# Substitutions in a minibinder against a LytTR-type domain protein

The target was the HTH LytTR-type domain-containing protein of Christensenella hongkongensis.

Target sequence: MRLKLEQDTTLDDIHILIQYAEKSEVLKRLVRAVKSCEEKMEAFDRERKLMLNVTDIYYFESVDKKTFACCREKVYYVADRLYQLKNNLAGYGFVQINKACLLNINVLSSMRSMLNSKMEATLANGERVNVSRRYIHEIKEALKGGYPNGSGVVQKLF

Starting binder sequence: MSLEEKLEKSKKEIKEKLESAIESFKKGKMGKGFAIKKLAYESDQAAFELENDLKRFPKKKKEYEKFLKKIQKKLKEELKKLEQ

Computed backbone of the complex, before any changes:
Amino acid sequence: MRLKLEQDTTLDDIHILIQYAEKSEVLKRLVRAVKSCEEKMEAFDRERKLMLNVTDIYYFESVDKKTFACCREKVYYVADRLYQLKNNLAGYGFVQINKACLLNINVLSSMRSMLNSKMEATLANGERVNVSRRYIHEIKEALKGGYPNGSGVVQKLF
Amino acid sequence: MSLEEKLEKSKKEIKEKLESAIESFKKGKMGKGFAIKKLAYESDQAAFELENDLKRFPKKKKEYEKFLKKIQKKLKEELKKLEQ
Repeated sequence: MRLKLEQDTTLDDIHILIQYAEKSEVLKRLVRAVKSCEEKMEAFDRERKLMLNVTDIYYFESVDKKTFACCREKVYYVADRLYQLKNNLAGYGFVQINKACLLNINVLSSMRSMLNSKMEATLANGERVNVSRRYIHEIKEALKGGYPNGSGVVQKLF
Repeated sequence: MSLEEKLEKSKKEIKEKLESAIESFKKGKMGKGFAIKKLAYESDQAAFELENDLKRFPKKKKEYEKFLKKIQKKLKEELKKLEQ
């Protein structure tokens, strides 16, 4: 896949042209990623309401019946429950990886096998999160048709 | 409750959250990255709750903020030790 960035200061917004020979799972994921760039959701920093870009959220974590949107360096409280987020954000690459965690596969760097048929995902910021055996099928399905750089490692793990 | 009593209560609560984060990490219930970010969130909330009480007392405010930074640093150090 080739990417070309051309600056044109006369444009009012980003223009995207995707040229392809045949439809593919890689193309579908690319279109989904482009559409998600402007998606926002409500979150809270202390008591202050703010809007998060969905693409900035690495994962959601549920703890003590509270849900947190976990970004690169900060977490924010969100009012939604994990099951609601799974339903509402399914089209944006969020996949449940264990009982308490909904992962954005777009920030996934690598995965490796662990003991007891579990897996460990390494994220773009170096964080590691556990993928429970029950949820491995779901994340493998989400990764089909495309691999991150270093795909030999990912293919080996699947 | 006096300002000194509010500060001691707040410090006690933050120390308890530090120990809870360490224990949760040991038990595998919480990852390192999430634990660090969650304690930072809780520390910012605690500082916000005392903001009005501390606005006239710059030295006490500075000391409290220094305490919160020490707590965050301690969590990072303890979790790093436990990974090794």

All structures and binding effects reported here were predicted by computation, not measured.

(1) The predicted affinity conferred by K38Y far exceeded that of the starting design. Both side chains lay against target V63 and F68 from the binder's second helix, but an aromatic ring probably suited this nonpolar patch better than a charged, flexible lysine. Binder G28 also gained a backbone hydrogen bond to target N130. K38Y was carried forward.

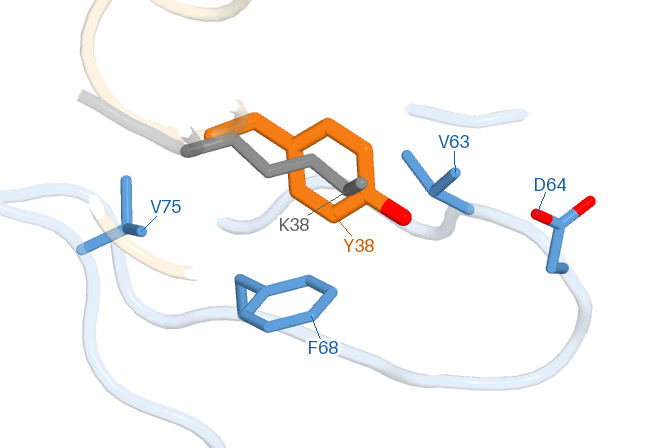
K38Y beside target V63, D64, F68 and V75, with the old side chain gray, the new one orange and target residues blue. Each close-up shows one of several predicted models, with close polar atoms joined by dashes; the text follows the consensus of the predictions, so the two can differ.

(2) For F48K, predicted binding was sharply down. The phenylalanine, farther along the second helix, had rested against target R46 and E47, whereas lysine only grazed E47. The ring apparently covered these side chains better, and a positive charge may have been unwelcome near R46.

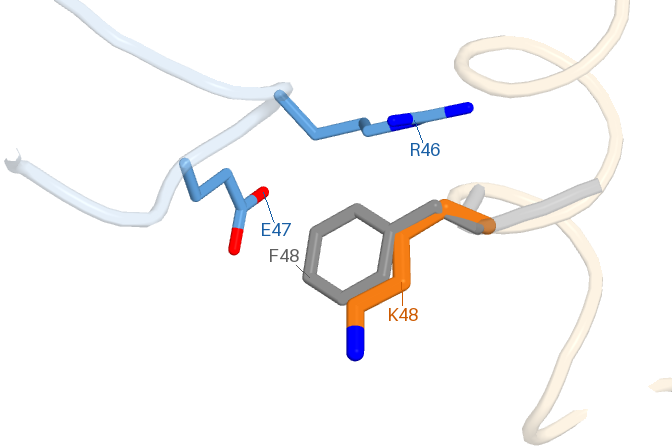
F48K with target R46 and E47.

(3) Carrying G33R, K62R, E65K and I71V, the binder was expected to attach far less firmly, and no reliable complex emerged. Binder G33, in the second helix, had lightly touched target Y59 and E127, while the other positions lay in the third helix without lasting target contact. Crowding by arginine was a plausible cause, but was not isolated.

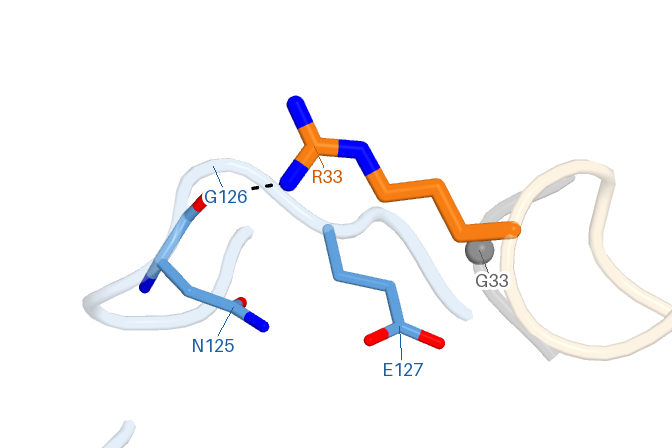
G33R near target N125, G126 and E127.

(4) Computationally, the binder carrying G33I bound very unfavorably compared with the best design so far. This substitution alone left the binding position uncertain, suggesting that a branched side chain did not fit where glycine approached target Y59 and E127.

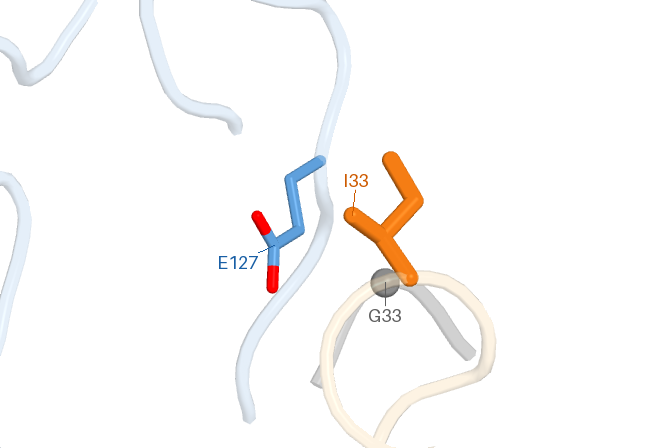
G33I near target E127.

(5) The predicted affinity conferred by G33L fell far below that of the best design so far, again without a dependable complex. Leucine branches farther from the backbone than isoleucine, so bulk seemed a likelier problem than the branch point.

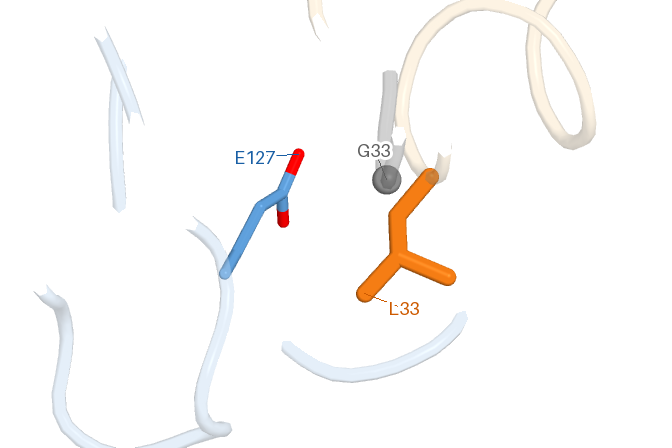
G33L near target E127.

(6) For K9E, E16S, F34L and E42L together, predicted binding dropped steeply. Binder F34, in the second helix, had nestled among target Y59, E61, V63, F68, C70 and V75, but leucine retained only E61. The first-helix substitutions lay off the interface, and E42L removed a faint contact with target K66. Losing the ring was the likeliest cause, although the effects were not separated.

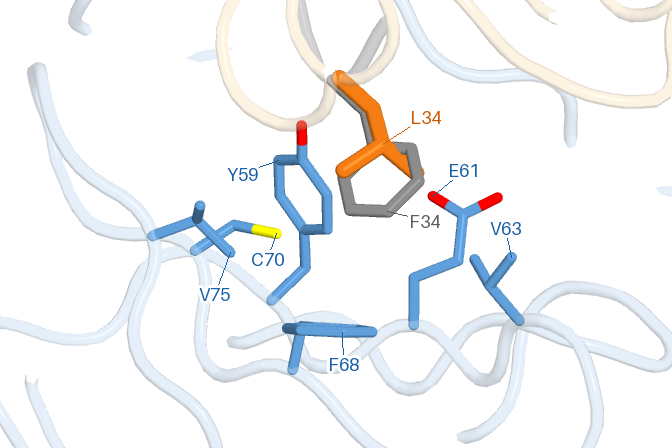
F34L with target Y59, E61, V63, F68, C70 and V75.

(7) With F34A and D44E, the binder was expected to hold far less firmly and could not be placed with confidence. Alanine would leave the largely hydrophobic site of binder F34 unfilled. Lengthening binder D44, which formed a salt bridge with target R46 close to the like-charged target D45, may also have contributed.

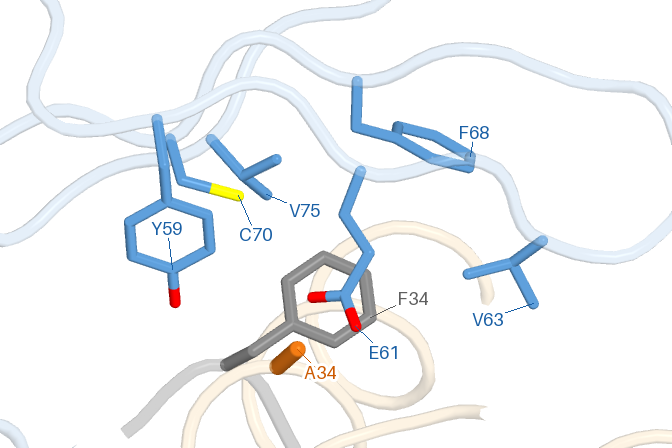
F34A with target Y59, E61, V63, F68, C70 and V75.

(8) In the models, the E51D variant bound unfavorably compared with the best design so far. The second-helix glutamate had just reached target R46, and the shorter aspartate did not. The salt bridge from binder D44 to R46 and the contact of binder Y41 with target Y77 also disappeared, suggesting a looser fit at this end of the helix.

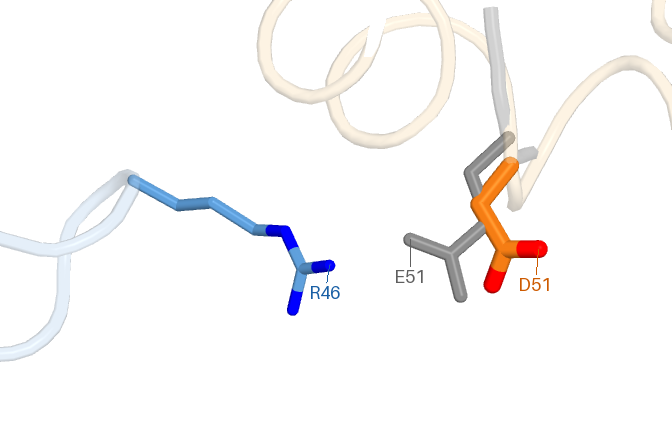
E51D near target R46.

(9) The predicted affinity conferred by M30K and G31S exceeded that of the best design so far. In the loop before the second helix, methionine had only brushed target V63, whereas lysine formed a salt bridge with target E61 and a hydrogen bond to the backbone of target S62. Serine settled against target V129, where glycine had skimmed target R128. These gains apparently outweighed losses that included the G28 hydrogen bond and the contact of binder F34 with target F68. Neither substitution was tested alone, and both were kept.

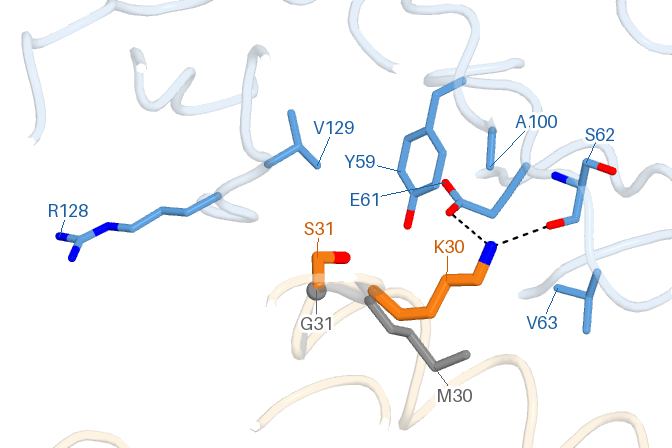
M30K and G31S with target Y59, E61, S62, V63, A100, R128 and V129.

(10) For F34R, predicted binding was far down, and no trustworthy complex was obtained. Arginine could in principle pair with target E61, but it placed a charge among target Y59, V63, C70 and V75. Like the leucine and alanine variants, this pointed to a need for a large nonpolar ring.

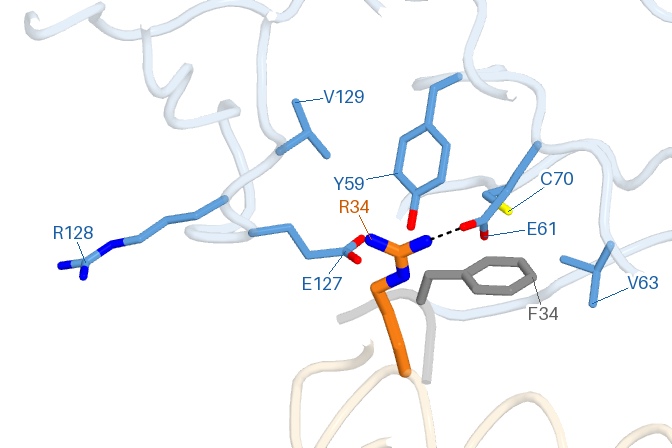
F34R with target Y59, E61, V63, C70, E127, R128 and V129.

(11) Carrying G33K, the binder was predicted to attach much less firmly, with no well-defined placement. The opposite charge of nearby target E127 did not compensate. Charged and hydrophobic replacements had now fared alike, consistent with a lack of room.

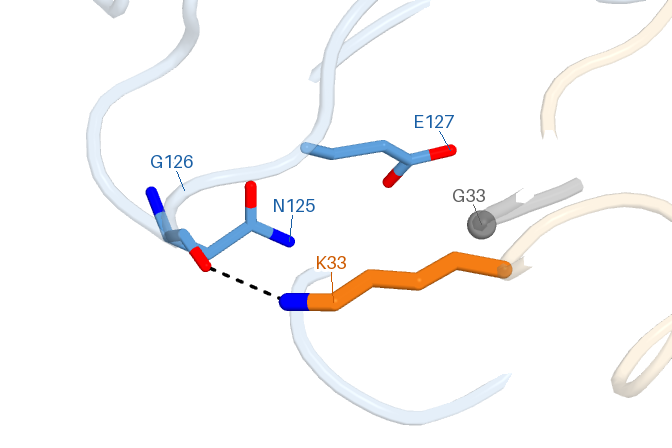
G33K near target N125, G126 and E127.

(12) Computationally, the K37L variant bound far less favorably than the best design so far, and its orientation was uncertain. The second-helix lysine had run along target E73, K74 and V75, formed a salt bridge with target E127 and donated a hydrogen bond to the backbone of target C71. Leucine could supply neither polar interaction, which probably explained the loss.

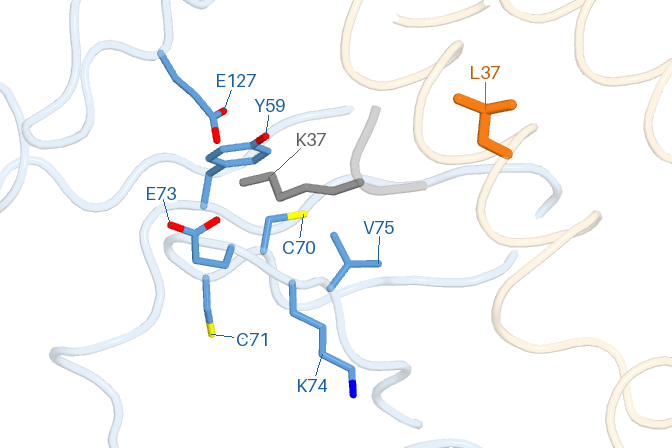
K37L, laid onto the earlier design's pose, with target Y59, C70, C71, E73, K74, V75 and E127.

(13) The predicted affinity conferred by N52K surpassed that of the best design so far. Neither residue at this second-helix position made lasting target contact. Binder D44 showed its salt bridge with target R46, along with its proximity to target D45, so any benefit was presumably indirect. N52K was retained.

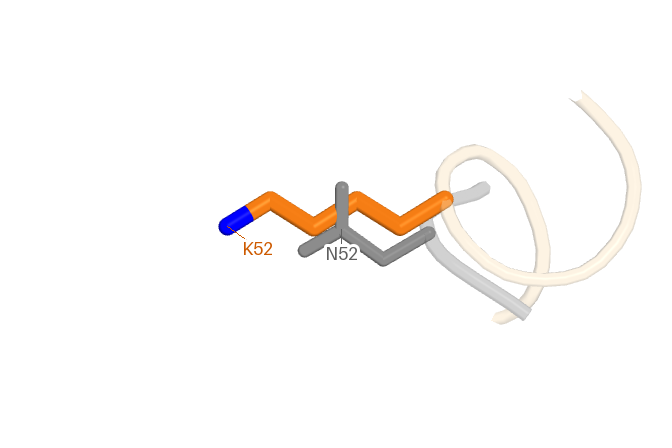
N52K, with no target residue close enough to draw.

(14) For A21L, predicted binding was essentially flat. Neither side chain reached the target from the first helix, and the loss of contact between binder F34 and target V75 had little apparent effect. The substitution was not adopted at this step.

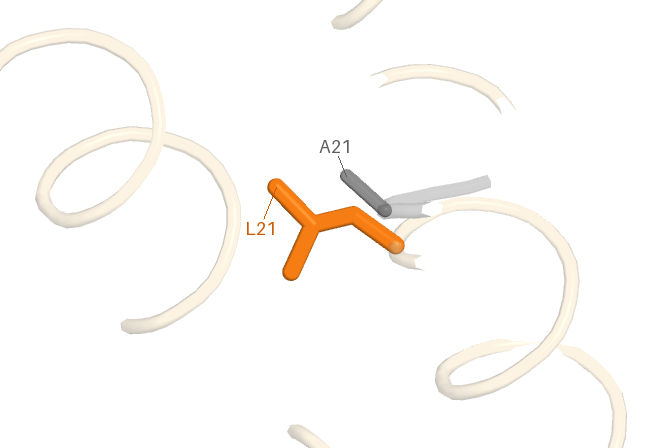
A21L, with no target residue within drawing range.

(15) With L7I, the binder was expected to attach less firmly. This first-helix position lay off the interface before and after, and the contacts did not explain the decline. Isoleucine's lower helix propensity was one possible reason.

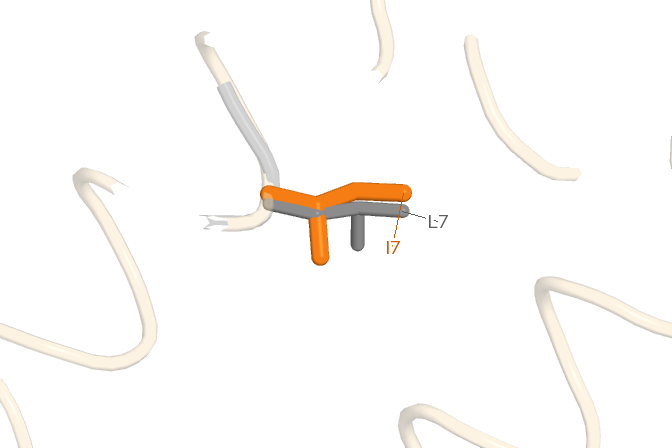
L7I, with no target residue near enough to show.

(16) In the models, the binder carrying A21L, E42L, D53E and K80E bound favorably compared with the best design so far. These positions, spread over all three helices, made no lasting target contact. Elsewhere, binder K17 gained a salt bridge with target D64, binder G28 recovered its hydrogen bond to target N130, and binder K30 met target V63, suggesting a subtle reseating. A21L alone had been neutral, and no single substitution could be credited. All four were carried forward.

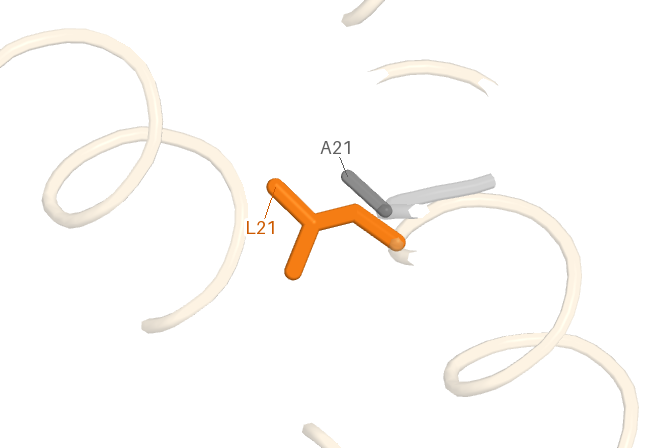
A21L, with no target residue close enough to appear.

(17) The predicted affinity conferred by K17R, K37E, Y38F and E83Q trailed far behind that of the best design so far, and no credible complex resulted. K37E placed a negative charge where lysine had paired with target E127, making it the main suspect in light of K37L. However, Y38F also removed a hydroxyl that by then hydrogen-bonded to target D64. K17R altered the salt-bridge partner of D64, and E83Q changed a residue that grazed target R128.

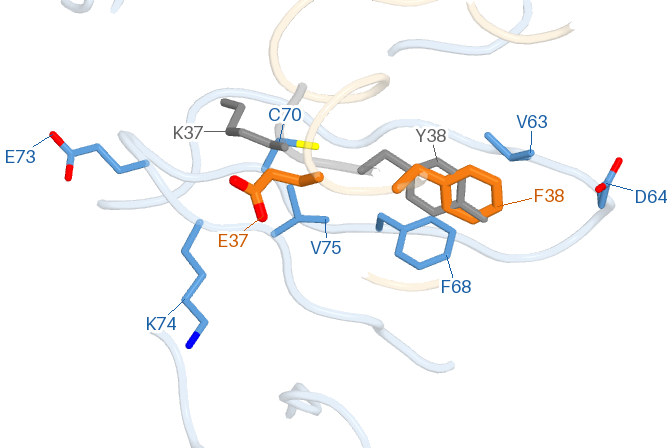
K37E and Y38F with target V63, D64, F68, C70, E73, K74 and V75.

(18) For Y41V, predicted binding fell sharply. The second-helix tyrosine had covered target F68 and V75, whereas valine scarcely reached V75, and binder F34 lost its own contact with that residue. Valine was probably too short to span the patch.

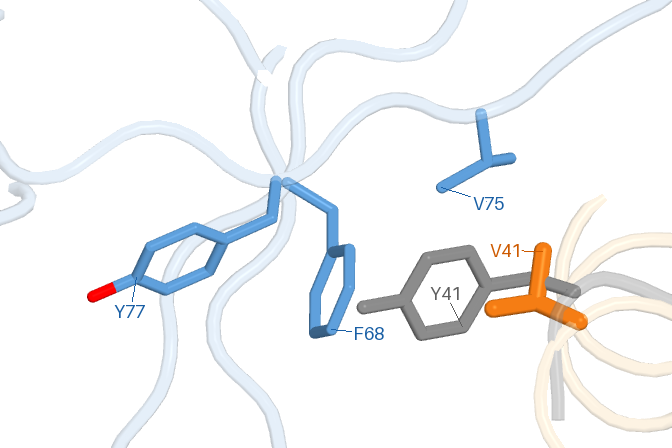
Y41V with target F68, V75 and Y77.

The best design overall was variant 16, which carried A21L, M30K, G31S, K38Y, E42L, N52K, D53E and K80E. Its interface was modelled with confidence, and it was predicted to bind far better than the starting design.

Final binder sequence: MSLEEKLEKSKKEIKEKLESLIESFKKGKKSKGFAIKYLAYLSDQAAFELEKELKRFPKKKKEYEKFLKKIQKKLKEELEKLEQ

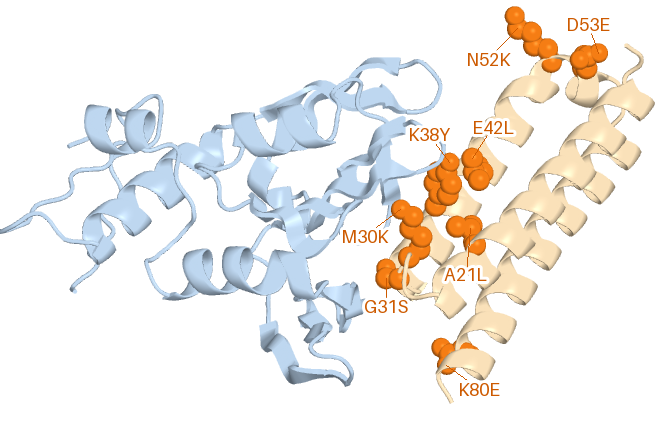
The final complex, with the target pale blue, the binder pale orange and side chains that differ from the start as orange spheres.

The predictions favored a second helix that laid aromatic side chains on the target's strands: binder F34 among target Y59, E61, V63, C70 and V75, binder Y38 on V63 and F68, and binder Y41 on F68 and V75. Farther along, binder F48 covered target R46 and E47. Close approach appeared to depend on glycine at binder position 33, although only large replacements were tried.

Around this core, the predictions favored lysine at binder position 37, reaching target E127 and the C71 backbone, and a loop with K30 at target E61 and S31 at target V129. Binder K17 and Y38 engaged target D64, while the acidic binder D44 paired with target R46, and glutamate was preferred to aspartate at binder position 51. The changes to avoid were bulk at binder position 33, smaller or charged replacements for the aromatic residues, and loss of the positive charge at position 37.